Antibody mutations against the alkaline proteinase inhibitor of Yersinia ruckeri

The target, alkaline proteinase inhibitor: SSLVLPKVGDLSGQWQLQLNVSGAKICDIELKNTPITPDLIWHASGDTDCLSQLLGSAPQGWRPTPDGIMLTDETGSAVAFFERAQNGYENTLPDDAGVIVLRRVQE

The starting antibody Fv: VH: QVQLVQSGAEVKKPGASVKVSCKAFGYTQTTVNIHWVRQAPGQGLEWVGWITIASGKTNYAQKFQGRVTMTRDTSISTAYMELSRLRSDDTAVYYCARSMALMRVIMIWGQGTMVTVSS VL: DIQMTQSPSSVSASVGDRVTIACRASESVYVYLNWYQQRPGKAPQLLIYAVNALTSGVPSRFSGSGSGTDFTLTINSLQPEDFATYYCQQSYSKSYTFGGGTKLEIK

Modelled complex:
């Protein structure tokens, strides 16, 4: 097959978000295995103040896609999409404002 | 609650310039882009460019590079698009529209401004 | 620029019919594929974003699907108010582009 959809269990766990510039704050986020809406949206939680500052709102949900990871609100509305990249997942901001990297916490 | 209200219709001669305004009403988030999209009579939508309200940074479609200038005045919540050296095929409705950067989606459209270029 | 090719350019259908509209991008746009509805004499309105996310207030008879380069808008059980022109649009690159449009005429 050409593409394998990641399972929720393979992506769940502790992650970090950071704008890819020197000295940027690191925001902790957990992608949980607990559904908000069965088979559609799973719980996400983390450092609410950090995430809100970085993303404009703190995501409360997530889901896998064939191309990456979607962070959502509690109703499933998209907050940010992170496409698969070499060292995790990335959101490249428009206007050369930077790249937000979503990477798994080592350990 | 956010609304975009554009300036009124314009009639211009070839070779002139036009400047269309786009005023935002309602709650304003700190990071938004204002896009300009045009539509010639009976034709499809054509993206002209965007401006980031916070920084004033712009990105123009290659077709308009050198003829379009987008600006904003944050004190009155207004964005502008100026198109120079007008020709008859610039006749179109010009829309301003607001996007949300993280999902890169245009969500709110102005009512449109008809610009007619005729001799 | 990323070229967006829409087909068909027009379609004539009856109330109650199922209509599909295709959109192809010249290179991958990931999830950054949006659909707009434009009724005669009106500004366009966002219908679907991120491939398949319905905008608030959009009836469930509308759905989006696809990935990468090939996308579809589906209208189930066509209603008289669905008479409009539909545009796909990619927002992956810095320079956004629209498809050529599909005019939906109701017999």
């Amino acid at each position: 097959s050409s593409l394998v959809l990641p399972k929720v269990g393979d992506l769940s766990g502790q992650w970090q978000l950071q704008l890819n510039v020197s000295g940027a704050k690191i925001c902790d986020i957990e992608l949980k295995n607990t559904p908000i809406t069965p088979d559609l949206i799973w719980h996400a939680s983390g450092d609410t103040d950090c995430l809100s500052q970085l993303l404009g709102s703190a995501p409360q949900g997530w889901r896998p896609t064939p191309d990456g990871i979607m962070l959502t609100d509690e109703t499933g509305s998209a907050v940010a999409f992170f496409e698969r990249a070499q060292n995790g997942y990335e959101n490249t901001l428009p206007d050369d404002a930077g790249v937000i990297v979503l990477r798994r916490v080592q350990e | 609650q956010v609304q975009l209200v554009q300036s009124g219709a314009e009639v211009k001669k070839p070779g002139a310039s036009v400047k269309v305004s786009c005023k935002a009403f309602g709650y304003t988030q700190t990071t938004v882009n204002i896009h300009w999209v045009r539509q010639a009579p009976g034709q499809g939508l054509e993206w002209v460019g965007w401006i980031t309200i916070a920084s004033g940074k712009t990105n123009y479609a290659q077709k308009f590079q050198g003829r379009v200038t987008m600006t904003r005045d944050t004190s009155i919540s207004t964005a502008y698009m100026e198109l120079s050296r007008l020709r008859s095929d610039d006749t179109a409705v010009y829309y301003c529209a607001r996007s949300m950067a993280l999902m890169r989606v245009i969500m709110i459209w102005g009512q449109g401004t008809m610009v007619t270029v005729s001799s | 620029d990323i070229q967006m090719t829409q087909s068909p350019s027009s379609v004539s259908a009856s109330v109650g019919d199922r209509v599909t509209i295709a959109c192809r991008a010249s290179e991958s746009v990931y999830v950054y594929l949006n659909w707009y509805q434009q009724r005669p004499g009106k500004a366009p309105q966002l219908l679907i974003y991120a491939v398949n996310a319905l905008t608030s207030g959009v009836p469930s008879r509308f759905s989006g699907s696809g990935s990468g380069t090939d996308f579809t808008l589906t209208i189930n059980s066509l209603q008289p108010e669905d008479f409009a022109t539909y545009y796909c649009q990619q927002s992956y690159s810095k320079s956004y582009t629209f498809g050529g449009g599909t005019k939906l005429e109701i017999k």

The site spans a helix (target Gln53 to Leu55), strands bearing Arg63, Met70, Val79 to Phe81, Glu83 and Asn91, and loops around Pro66, Ala78 and Asp95. All structures and outcomes here are computed, and none has been checked by experiment.

Antibody residues are marked heavy or light, and unmarked residues belong to the target. Numbering is sequential along each chain. Each round mutates the parent sequence, meaning the best design so far.

Round 1. Heavy W50H, heavy M103I and light V31Y come out behind the start in the prediction. They shrink an aromatic ring in CDR-H2, put a branched side chain in CDR-H3 and add a ring to CDR-L1. Neither design can be placed reliably on the target, so contacts cannot explain the difference. The start remains the parent sequence.

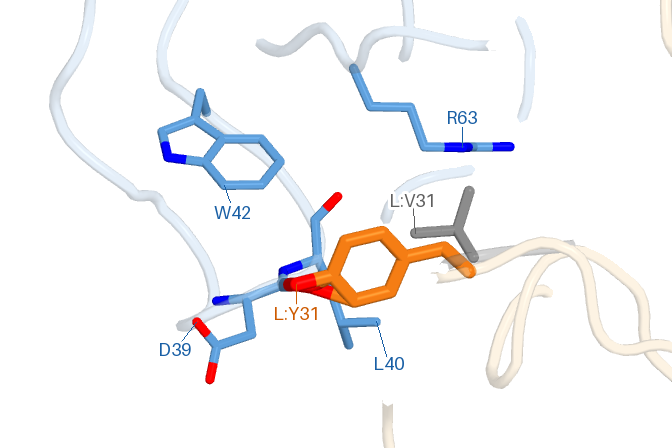
Light V31Y, old binder overlaid on the new pose, with the old side chain gray, the new orange, and target Asp39, Leu40, Trp42 and Arg63 blue. Only one of the repeated predictions is pictured each time, with dashes for its possible hydrogen bonds; the text goes by what most predictions agree on, which may be fewer bonds.

Round 2. Light Y30K and light Y92H are predicted to bind better, and both are carried forward. A well-defined pose emerges, in which light Lys30 lies against Asp67 and forms a salt bridge with Glu83, while light His92 only grazes Glu83. A positive charge plausibly suits this acidic patch, although the two mutations are not tested separately.

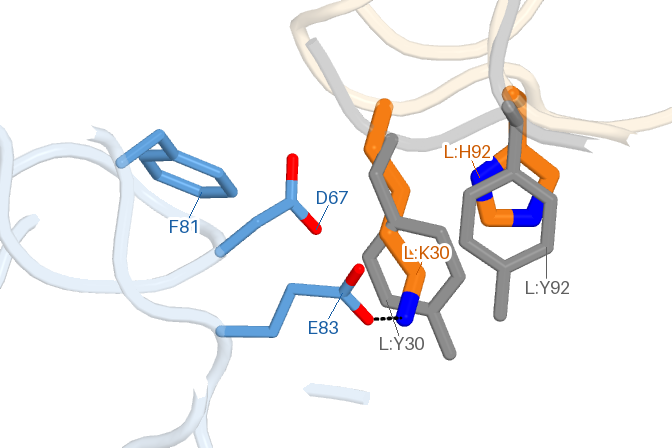
Light Y30K and Y92H with target Asp67, Phe81 and Glu83.

Round 3. Heavy N33Y with light K30R is predicted to be neutral, leaving the parent sequence unchanged. Heavy Tyr33 rests more fully on Pro94 than the asparagine does and hydrogen-bonds to Asp95. Light Arg30 keeps the Glu83 salt bridge but leaves Asp67. As the pose shifts, heavy Trp50 loses Pro94 and Asp95 and heavy Arg104 loses its own bridge to Glu83, so gains and losses may cancel.

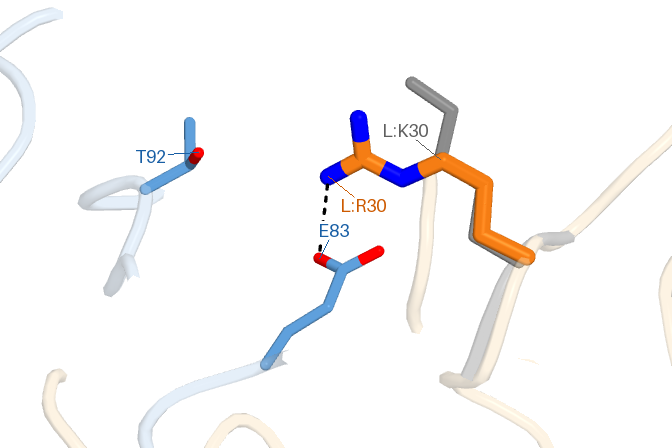
Light K30R with target Glu83 and Thr92, old binder overlaid on the new pose.

Round 4. Heavy T52R, light Y49N and light K94Y are computed to be unfavorable and are dropped. Heavy position 52 exchanges a hydrogen bond to Asp95 for a salt bridge, light position 49 moves its packing from Ala78 to Ser77, and light Tyr94 newly reaches Leu93 and Pro94. The cost may lie elsewhere: heavy Trp50 and heavy Ala101 leave Pro94, and the backbone of heavy Leu102 loses its bond to Asn91.

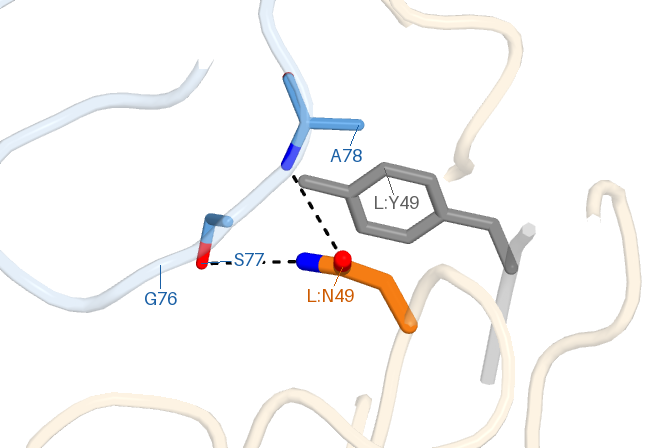
Light Y49N with target Gly76, Ser77 and Ala78.

Round 5. With heavy T31K and light V31S, the antibody is predicted to bind worse. Heavy Lys31 reaches Leu54 and Leu55, where threonine has no lasting contact. Light Ser31 hydrogen-bonds to Asp67 but gives up the valine's nonpolar contact with Met70 and Phe81. Heavy Arg104 also lets go of Glu83 and Thr92, and these losses may together outweigh the new bonds.

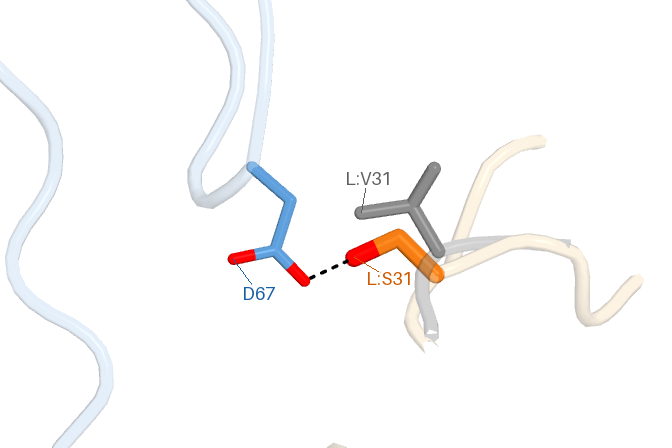
Light V31S with target Asp67, old binder overlaid on the new pose.

Round 6. Heavy T52Y, heavy M100H and light K30R are predicted to be deleterious. Heavy Tyr52 replaces a hydrogen bond to Asp95 with packing against Pro94 and Asp95, while heavy Trp50 loses those same residues in a shifted pose. Heavy His100 merely brushes Val79, and light Arg30 holds Glu83 but not Asp67. The contacts point to no single cause.

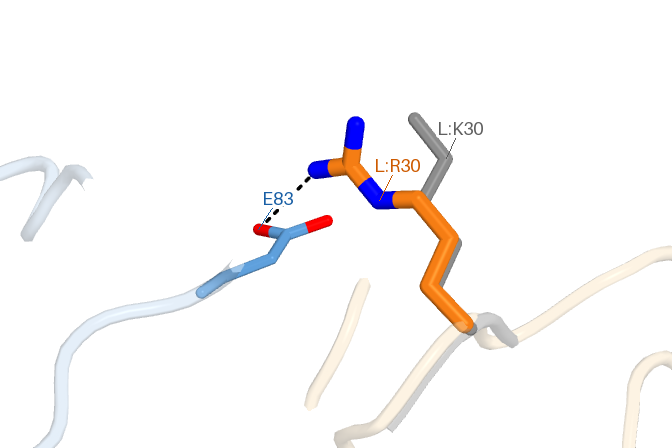
Light K30R with target Glu83, old binder overlaid on the new pose.

Round 7. Heavy W50I, heavy M103V and light K30T come out far behind in the prediction. In the parent sequence, heavy Trp50 covers Pro94 and Asp95, heavy Met103 lies across Met70 and Ala78 to Phe81, and light Lys30 pairs with Glu83. The variant has no dependable pose. Threonine cannot form that salt bridge, which may contribute, but all three positions change at once.

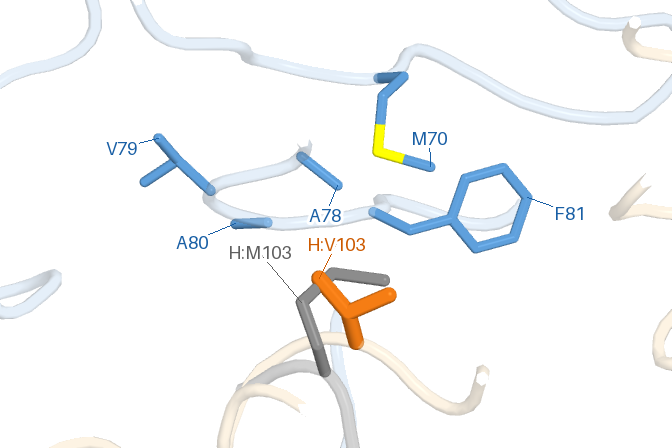
Heavy M103V with target Met70 and Ala78 to Phe81.

Round 8. Light K30R and light V31S are computed to be strongly unfavorable. Again the placement becomes uncertain. These neighbors ordinarily join a salt bridge at Glu83 to nonpolar packing at Met70 and Phe81. Each mutation appears earlier with a defined pose, which suggests that this parent sequence tolerates either disturbance of CDR-L1 better than both.

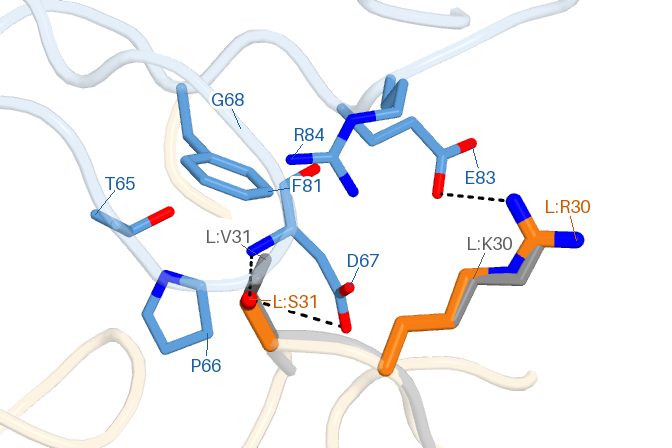
Light K30R and V31S with target Thr65 to Gly68, Phe81, Glu83 and Arg84, old binder overlaid on the new pose.

Round 9. The heavy mutations T31K, T52Y, M103S and M107E are predicted to bind far better, and all enter the parent sequence. At positions previously without stable contact, heavy Lys31 hydrogen-bonds to the Gln53 backbone and heavy Glu107 to the Ala78 backbone. Heavy Tyr52 lies against Pro94 and Asp95. Heavy Ser103 retains only Ala78 from the methionine's broad footprint, the pose shifts, and heavy Leu102 pairs backbone to backbone with Phe81. The smaller serine may let CDR-H3 settle against the strand, though no mutation is isolated. Note that heavy T31K and heavy T52Y also occur in losing sets, so a set's outcome need not describe each member.

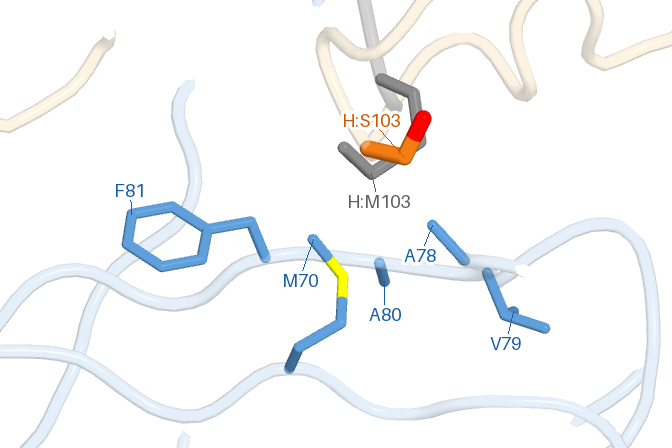
Heavy M103S with target Met70 and Ala78 to Phe81.

Round 10. Heavy A54K with light V31S, N52S and H92Y comes out level in the prediction and is not adopted. Light Ser31 trades contact with Leu3 and Phe81 for Pro66 and hydrogen bonding to Asp67, apparently an affordable exchange here. Light Ser52 sits more loosely on Pro66 than asparagine does. Heavy position 54 and light position 92 have no consistent partner before or after.

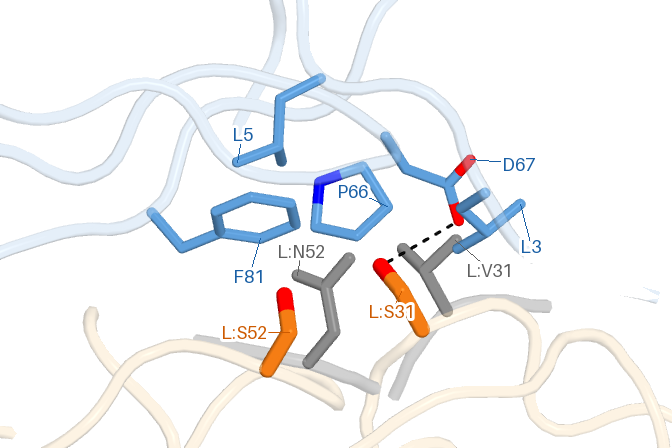
Light V31S and N52S with target Leu3, Leu5, Pro66, Asp67 and Phe81.

Round 11. Heavy Q29Y, heavy L102M and light K94Y are predicted to be beneficial and give the next parent sequence. Heavy Tyr29 rests on Gly56 and Ser57, which glutamine hardly reaches. Heavy Met102 keeps the leucine's backbone bonds and extends to nonpolar Leu54 and Ile100. Light Tyr94 gives up a salt bridge with Asp96 to cover Leu93 and Pro94 and bond to the Thr92 backbone. Broader packing is a likely shared explanation.

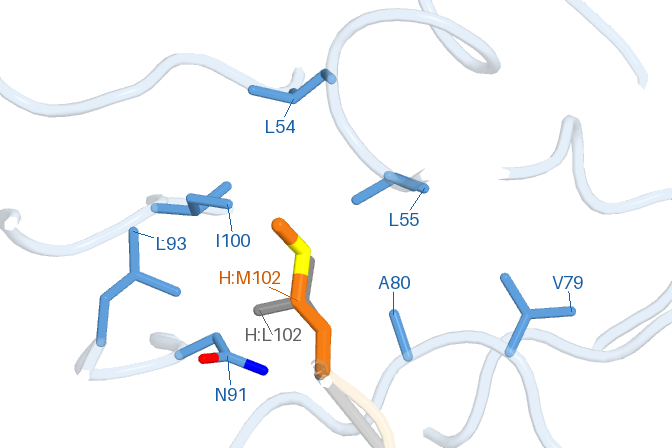
Heavy L102M with target Leu54, Leu55, Val79, Ala80, Asn91, Leu93 and Ile100.

Round 12. Heavy K57H, M100L and M102F with light Y94M are predicted to bind far worse. Heavy His57 reduces the Asp95 salt bridge to a hydrogen bond, and light Met94 loses the bond to Thr92. Heavy Leu100 still meets Val79. Heavy Phe102 stays in the nonpolar pocket but misses Leu54, while heavy Glu107 detaches from Ser77 and Ala78. The rigid ring may disturb CDR-H3, compounding the polar losses.

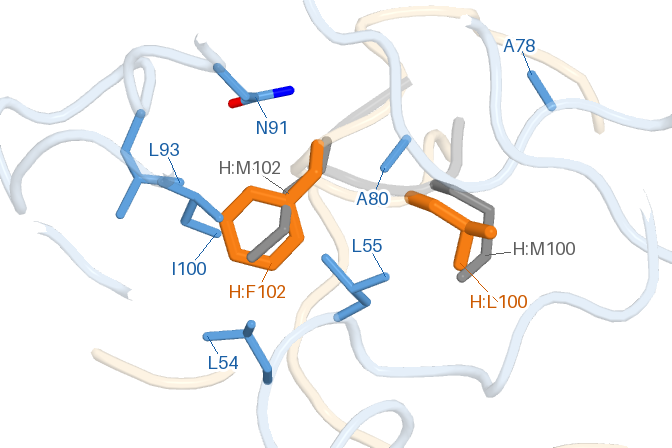
Heavy M102F and M100L with target Leu54, Leu55, Ala78, Ala80, Asn91, Leu93 and Ile100.

Round 13. Heavy E107Q, light H92Y and light Y94K come out behind in the prediction. Heavy Gln107 reproduces the glutamate's contacts, and light position 92 remains disengaged. Light Lys94 gains a salt bridge with Asp95 but forfeits the tyrosine's hold on Thr92 to Pro94. Heavy Tyr29 also leaves Gly56 and Ser57, so the new charge pair may not repay the lost packing.

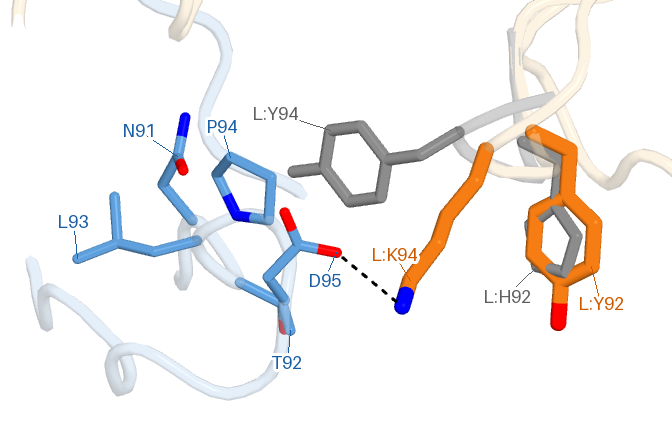
Light Y94K and H92Y with target Asn91 to Asp95.

Round 14. The combination of heavy K31S, heavy M100Y and light V51M is computed to be unfavorable. Heavy Tyr100 adds a hydrogen bond to Asp73 and contact with Ser77 and Ala78, while light position 51 moves from Leu3 to Pro66. However, the short heavy Ser31 lacks the bond to Gln53, and heavy Tyr29 again loses its contacts. A looser hold around the helix may be responsible.

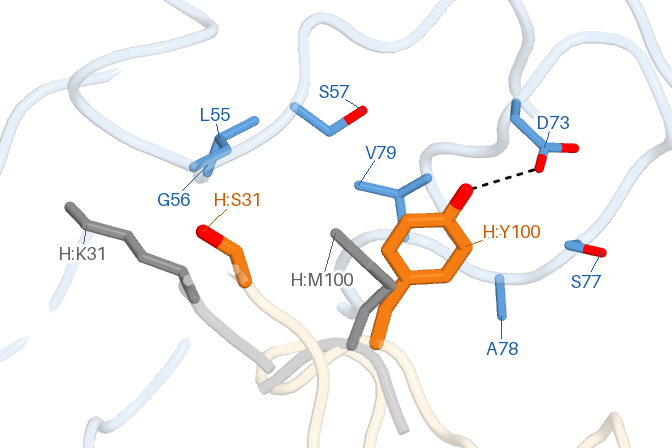
Heavy M100Y and K31S with target Leu55 to Ser57, Asp73 and Ser77 to Val79.

Round 15. Heavy M100L and light N52S are predicted to be neutral, so the parent sequence stands. Heavy Leu100 meets Val79 as methionine does, as expected for nonpolar residues of similar size. Light Ser52 draws back from Pro66 with little apparent consequence.

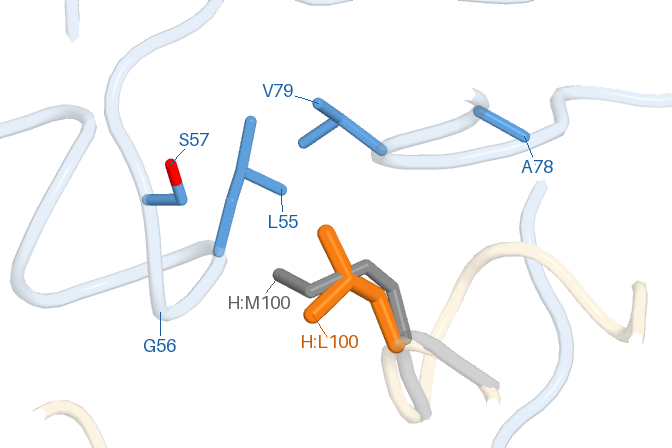
Heavy M100L with target Leu55 to Ser57, Ala78 and Val79.

Round 16. Heavy M102V and heavy S103R are predicted to be strongly deleterious. Heavy Val102 no longer reaches Leu54, Leu93 or Ile100 and loses the backbone pairing with Phe81. Heavy position 103 moves from Ala78 to Val79, and the pose shifts. An underfilled pocket beside a bulky arginine could unseat the loop, but their shares cannot be separated.

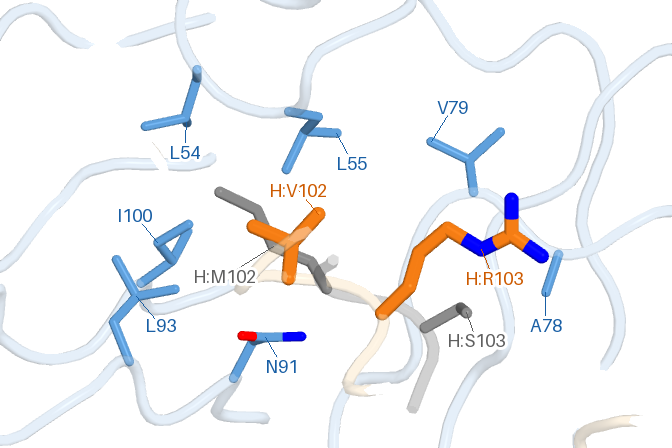
Heavy M102V and S103R with target Leu54, Leu55, Ala78, Val79, Asn91, Leu93 and Ile100.

Round 17. Heavy M100N, heavy M102L, light N52S and light Y94E come out about even in the prediction and are not kept. Heavy Asn100 stays on Val79 and adds a bond to the Ala78 backbone. Heavy Leu102 fills less of the pocket but preserves its backbone bonds. Light Ser52 skims Pro66, and light Glu94 replaces the tyrosine's contacts with a negative charge near Asp95. New hydrogen bonds, including that from heavy Tyr29 to Ser57, may offset these drawbacks.

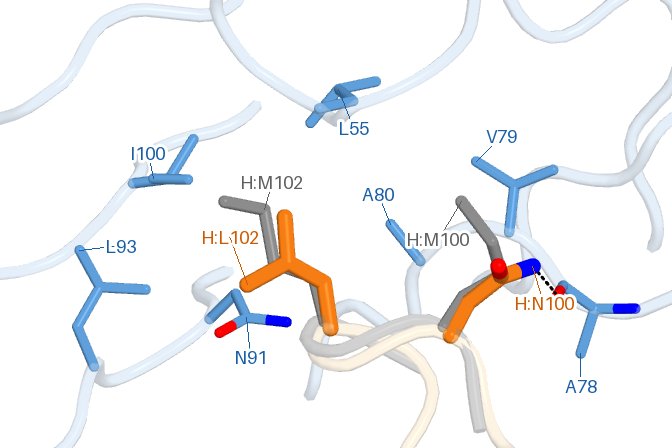
Heavy M102L and M100N with target Leu55, Ala78 to Ala80, Asn91, Leu93 and Ile100.

Round 18. With heavy Y29H, heavy K57R, light Y32V and light A53Q, the design is predicted to bind worse. Heavy His29 and heavy Arg57 preserve their predecessors' contacts, and light Gln53 gains a hydrogen bond to Arg63. Light Val32, however, loses the tyrosine's close fit against Phe81 and its hydrogen bond to Glu83. The salt bridge from light Lys30 disappears too, suggesting that the cost arises around Glu83.

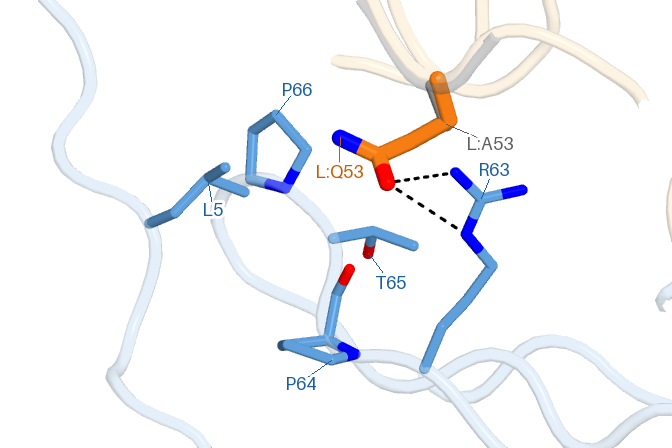
Light A53Q with target Leu5 and Arg63 to Pro66.

The best design overall is that of round 11, predicted to bind far better than the start. It carries heavy Q29Y, T31K, T52Y, L102M, M103S and M107E, together with light Y30K, Y92H and K94Y.

Its sequence: VH: QVQLVQSGAEVKKPGASVKVSCKAFGYTYTKVNIHWVRQAPGQGLEWVGWIYIASGKTNYAQKFQGRVTMTRDTSISTAYMELSRLRSDDTAVYYCARSMAMSRVIEIWGQGTMVTVSS VL: DIQMTQSPSSVSASVGDRVTIACRASESVKVYLNWYQQRPGKAPQLLIYAVNALTSGVPSRFSGSGSGTDFTLTINSLQPEDFATYYCQQSHSYSYTFGGGTKLEIK

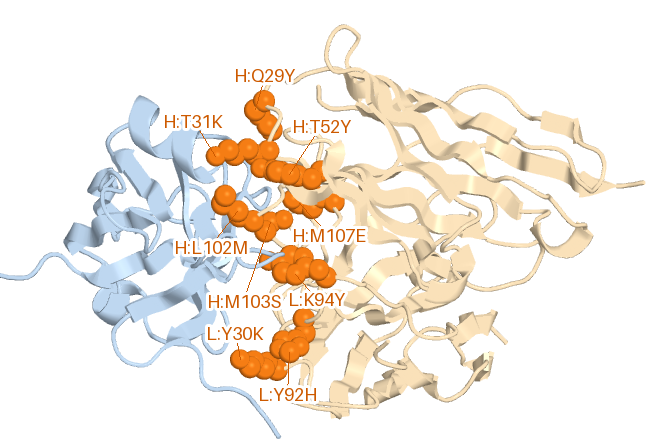
The final complex, target pale blue and binder pale orange, with side chains that differ from the start as orange spheres.

At the center of this site, the predictions favor a CDR-H3 whose backbone bonds to target Phe81 and Asn91. Methionine or leucine at heavy 102 suits the nonpolar pocket, accompanied by a small serine at heavy 103 and a polar side chain at heavy 107 that reaches the Ala78 backbone. Heavy 100 appears more permissive.

Around that center, they favor light Lys30 and light Tyr32 facing Glu83, a positive charge at heavy 57 facing Asp95, and heavy Tyr29 and heavy Lys31 near the helix end. Light Tyr94 fits against Leu93 and Pro94, although it can be replaced in some combinations.

The changes to avoid, all judged within sets of mutations, are valine or phenylalanine at heavy 102, arginine at heavy 103, and short side chains that abandon Glu83 or the Gln53 backbone. An added hydrogen bond or salt bridge should always be weighed against what the rest of the modelled interface gives up.